# Mutating a nanobody against a STAS domain

The target was a STAS domain-containing protein from Actinomycetes.

Target sequence: LVVYRYDSPLFFANAEDFLRRAEAAVAAAHHPVHWFLLNAEANVEVDLTAVDTLDLLRDRLAARGVEFTMARVKQDLHDQLAAAGFVDRVSEDRIFATLPTAVRAYAAWHREHLGGTPDGLPREILGP

Starting nanobody sequence: EVQLVESGGGLVQAGGSLRLSCVASGIILRSYIMAWYRQPPGNERDWVATIVDDETFYADSVKGRFTVSRDNAKNTLYLQMNSLEPEDTATYYCWDFSHRIWGQGTLVTVSS

Residues are numbered sequentially along each chain, without an antibody numbering scheme. All structures and binding effects described here were computed, not measured.

In the starting design, CDR1 lay against a target strand, with Tyr32 on the target's Val3 and Arg30 near its Arg5 and Asp7. CDR2 met the helix carrying target Leu99 and Pro100, and its Asp53 and Glu55 paired with target Arg72 and Arg104. CDR3 reached target Leu1, His31 and Leu121, while framework Trp47 rested on target Pro122 and Glu124. Each variant was built on the best design so far and compared with it.

1. The first variant was Arg30Tyr + Ile33Arg + Arg100Tyr. Arg30 had formed a salt bridge with target Asp7 while crowding the like-charged Arg5, Ile33 had lain against target Val103 and Leu121, and Arg100 against target His31. The trio was predicted to destabilize the complex greatly and was dropped. No reliable pose emerged, though placing a charge among hydrophobic residues at position 33 is a plausible cause.

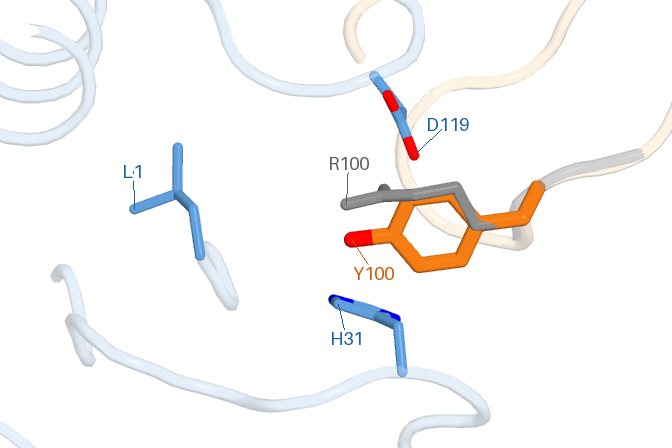
Arg100Tyr, overlaid on the earlier pose near target Leu1, His31 and Asp119, with the old side chain gray, the new one orange and target residues blue. The close-ups each come from a single predicted structure, whose polar contacts are dashed; a bond that most other predictions lack is treated as absent in the text.

2. Glu55Val + Arg100Lys changed a glutamate that touched target Pro100 and paired with Arg104, and the arginine on target His31. Predicted stability was essentially unchanged, so the starting design stayed. Val55 kept the proline contact without the salt bridge, while Lys100 kept target His31 and hydrogen-bonded to the Asp119 backbone. Either both changes mattered little or they offset each other.

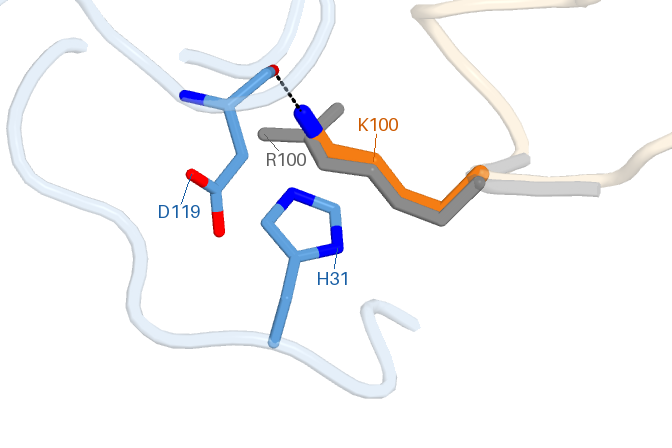
Arg100Lys beside target His31 and Asp119.

3. Ile33Tyr + Glu55Asp enlarged the residue on target Val103 and Leu121 and shortened the partner of target Arg104. Severe destabilization was predicted, and the pair was discarded. The binding mode was uncertain, but a tyrosine ring may have been too bulky for position 33.

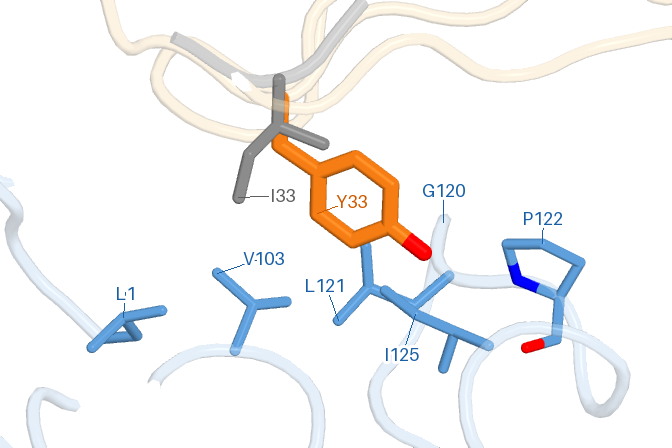
Ile33Tyr, overlaid on the earlier pose near target Val103, Leu121 and Pro122.

4. Glu55Tyr + Phe57Tyr altered the same glutamate and a ring that rested on target Ile125. These mutations were predicted to stabilize the complex and were carried forward. Tyr55 lay on target Pro100, Tyr57 kept Ile125, and the binder's Tyr32 packed more closely against target Asn39. Aromatic rings pack well against proline, which may have outweighed the lost salt bridge.

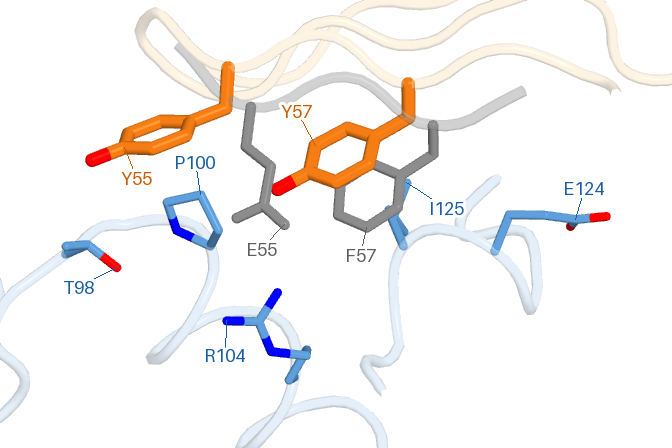
Glu55Tyr and Phe57Tyr near target Pro100, Arg104 and Ile125.

5. Next came Tyr32Ser + Asp54Glu + Phe97Leu. Tyr32 had contacted target Val3, Asn39 and Leu99, Asp54 had no steady partner, and Phe97 had spanned target Leu1, Pro118, Asp119 and Leu121. The variant was predicted to destabilize the complex and was set aside. The pose moved, Ser32 made no lasting contact, Glu54 only grazed target Arg72, and Leu97 retained just Leu121. Shrinking both aromatic residues probably removed too much packing.

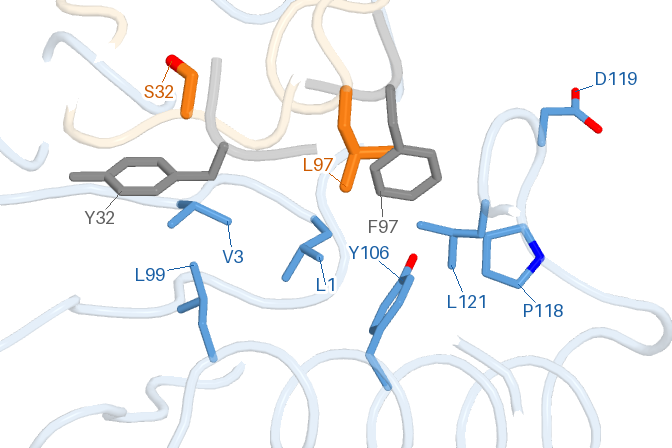
Tyr32Ser and Phe97Leu near target Leu1, Val3, Leu99 and Leu121.

6. Tyr57Asn + Phe97Ile replaced the ring on target Ile125 and the ring between target Leu1 and Leu121. The prediction was a large destabilization, and neither mutation was kept. The nanobody had no dependable placement, perhaps because the smaller side chains covered those hydrophobic patches poorly.

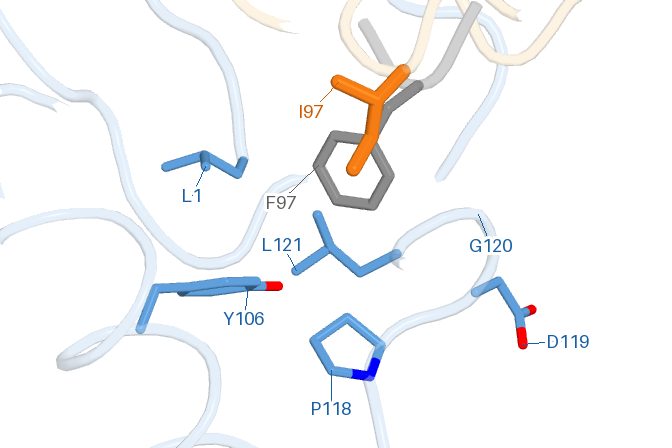
Phe97Ile near target Leu1, Pro118 and Leu121.

7. In Tyr32Ile + Arg100Ser, the tyrosine had hydrogen-bonded to target Asn39 and the arginine had leaned on target His31. This pair was predicted to destabilize the complex sharply and was rejected. The pose was unresolved, but isoleucine cannot supply the side-chain hydrogen bond to target Asn39, which may have contributed.

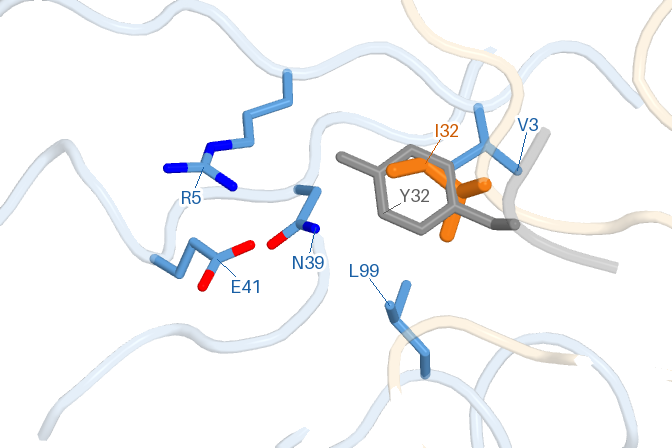
Tyr32Ile near target Val3, Arg5, Asn39 and Leu99.

8. Ile28Thr + Ser98Asn changed residues that only brushed target Ala28 and His31, respectively. Stabilization was predicted, making this the best design so far. Thr28 had no steady contact, whereas Asn98 packed against target Val3 and hydrogen-bonded to its backbone. An amide suits the exposed backbone of a strand, so Asn98 was the likelier contributor, although it was not tested alone.

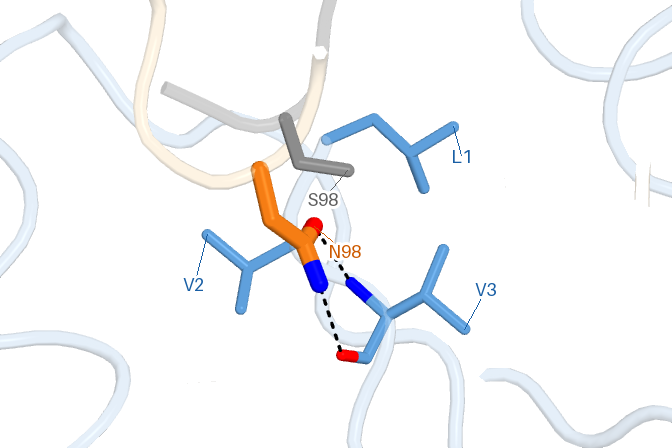
Ser98Asn beside target Leu1, Val2 and Val3.

9. Thr50Asp + Val52Thr + Tyr57Phe involved CDR2, where Thr50 and Tyr57 touched target Ile125 and Val52 touched target Leu99 and Pro100. The combination was predicted to be strongly destabilizing and went no further. It gave no trustworthy pose. Since Phe57 had been tolerated in the starting design, suspicion falls on the added charge and polarity against hydrophobic surface.

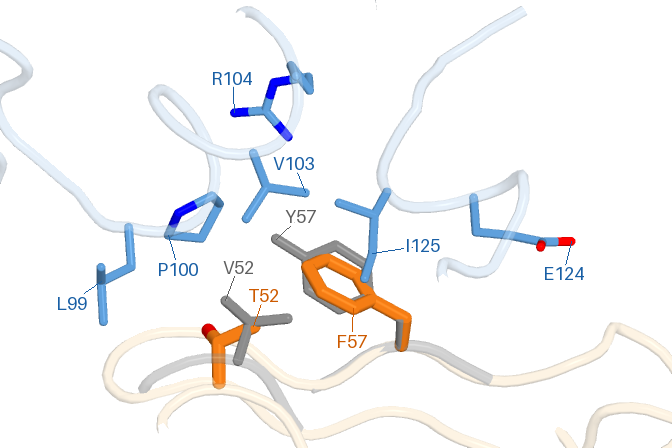
Val52Thr and Tyr57Phe, overlaid on the earlier pose near target Leu99, Pro100 and Ile125.

10. Tyr57Gly + Asn98Lys + Arg100Lys replaced the partners of target Ile125, Val3 and His31, respectively. These mutations were predicted to destabilize the complex markedly and were abandoned. No clear binding mode remained. Lys100 had appeared harmless in variant 2, so removing the ring or the amide was the more probable cause.

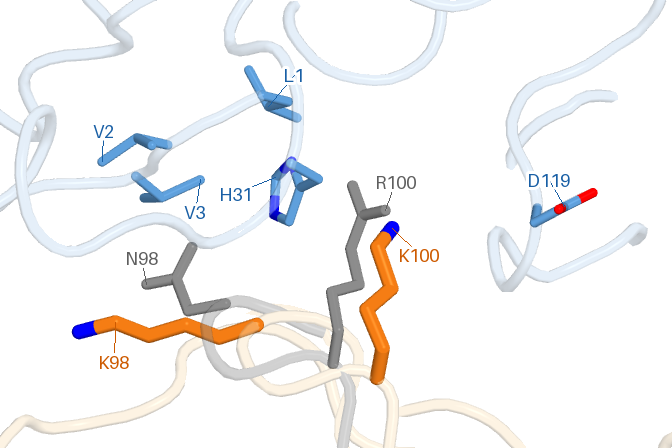
Asn98Lys and Arg100Lys near target Val3, His31 and Asp119.

11. Tyr32Ile + Tyr55Ile exchanged a tyrosine touching target Val3, Arg5, Asn39 and Leu99, and another on target Thr98 and Pro100. A steep loss of stability was predicted, so both tyrosines stayed. As in variant 7, Ile32 came with an undefined pose, suggesting that a branched, nonpolar side chain suits this partly polar site poorly.

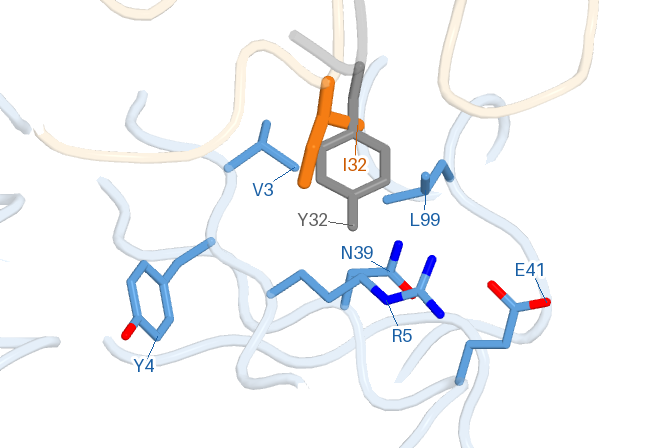
Tyr32Ile near target Val3, Arg5, Asn39 and Glu41.

12. Tyr32Asp alone replaced the tyrosine that lay across target Val3, Arg5 and Leu99 and hydrogen-bonded to Asn39. It was predicted to stabilize the complex and was adopted. Asp32 kept the target Val3 and Leu99 contacts and the Asn39 hydrogen bond, and added a salt bridge with Arg5. The binder's Asp53 also paired with that arginine. This gain belonged to a single mutation and probably reflected complementary charge.

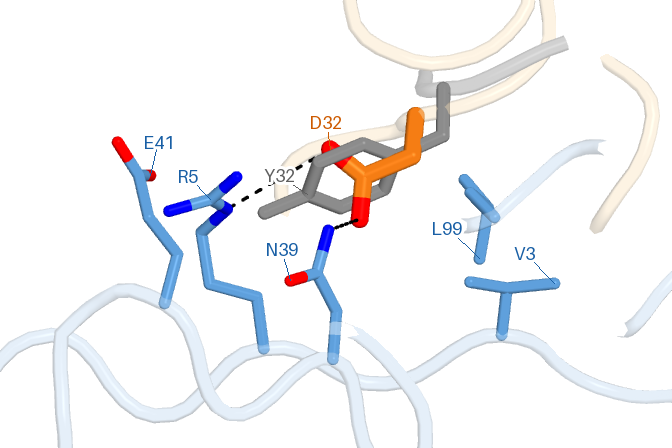
Tyr32Asp near target Val3, Arg5, Asn39 and Leu99.

13. Tyr58Lys + Arg100Ser changed a residue that skimmed target Glu124 and the one resting on target His31. The complex was predicted to be destabilized, and the variant was not retained. Lys58 found no steady partner despite the nearby glutamate, and Ser100 hydrogen-bonded to target His31. That bond may not have replaced the packing of a long side chain.

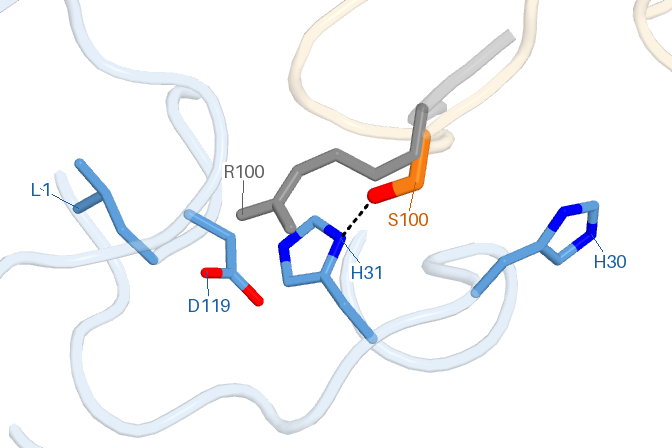
Arg100Ser near target His31 and Asp119.

14. Asp32Glu + Ile33Val + Phe97His lengthened the partner of target Arg5, trimmed an isoleucine now only loosely touching target Val3, Leu99 and Val103, and altered the ring on target Leu1 and Leu121. Pronounced destabilization was predicted, and all were discarded. Without a credible pose the cause was unclear, though glutamate may have overreached or histidine been too polar for the leucines.

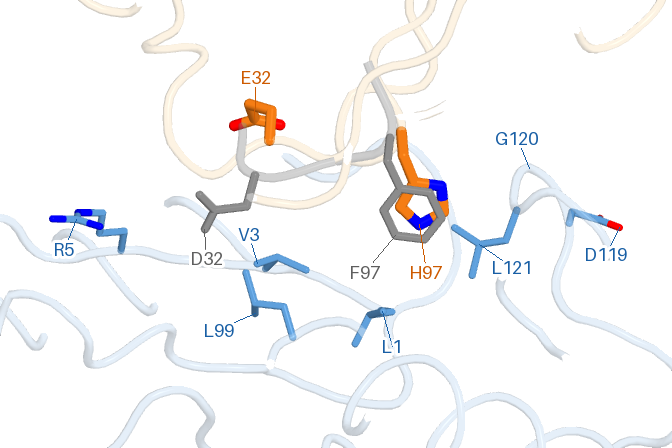
Asp32Glu and Phe97His near target Leu1, Arg5 and Leu121.

15. Arg30His + Asp32Pro + Tyr55Ala replaced both the arginine and the aspartate next to target Arg5, along with the ring on target Thr98 and Pro100. The set was predicted to destabilize the complex heavily and was dropped. His30 still touched target Arg5, and Pro32 touched Val3 and Leu99, but the Asn39 hydrogen bond and the salt bridges to Arg5 vanished. Ala55 hardly reached target Pro100. These losses probably outweighed any relief from charge repulsion.

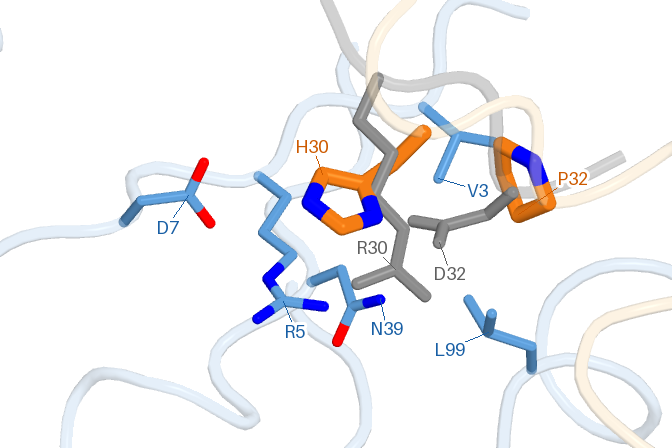
Arg30His and Asp32Pro near target Val3, Arg5 and Asn39.

16. Leu29Gly + Arg30Gly + Arg100Lys changed a leucine on target Tyr4 and Ala25, the arginine crowding target Arg5, and the arginine on target His31. The variant was predicted to stabilize the complex and was kept. Gly29 made a backbone-to-backbone hydrogen bond with target Arg5, Gly30 had no steady contact, and the binder's Thr28 settled on target Ala25. Lys100 retained target His31 and bonded to the Asp119 backbone. The glycines may have let CDR1 approach the strand while removing a repulsive charge.

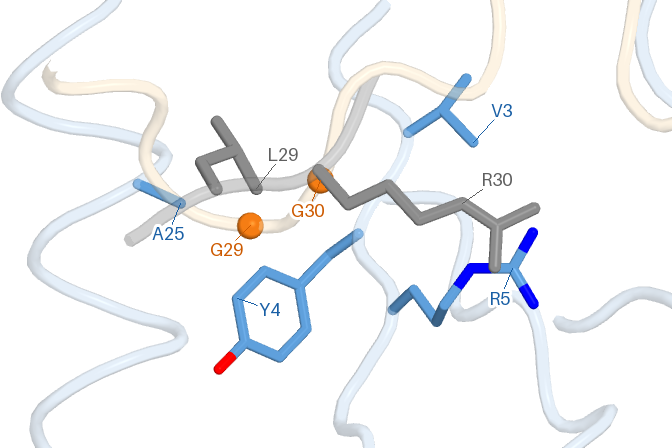
Leu29Gly and Arg30Gly near target Tyr4, Arg5 and Ala25.

The best design overall carried Ile28Thr + Leu29Gly + Arg30Gly + Tyr32Asp + Glu55Tyr + Phe57Tyr + Ser98Asn + Arg100Lys. Its complex was predicted to be far more stable than the starting one, with a confidently modelled interface.

Final nanobody sequence: EVQLVESGGGLVQAGGSLRLSCVASGITGGSDIMAWYRQPPGNERDWVATIVDDYTYYADSVKGRFTVSRDNAKNTLYLQMNSLEPEDTATYYCWDFNHKIWGQGTLVTVSS

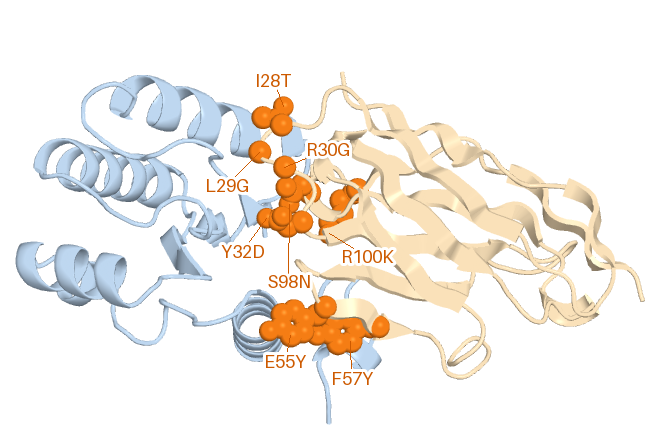
The final complex, with the target pale blue, the binder pale orange and side chains that differ from the start as orange spheres.

Against this target, the predictions favor a binder that engages the strand from Val2 to Arg5. That means aspartate at binder position 32, supported by Asp53, facing target Arg5, with Gly29 and Asn98 hydrogen-bonding to the strand's backbone and no positive charge at position 30. They also favor Tyr55 on target Pro100, an aromatic residue at 57 on Ile125, Phe97 between Leu1 and Leu121, and a long basic side chain at 100 on His31.

The predictions argue against isoleucine or proline at binder position 32, replacing Ile33 or Phe97, removing the ring at 57, and adding charge or polarity at 50 and 52. Apart from Tyr32Asp, these preferences come from combined mutations, so each residue's share remains uncertain.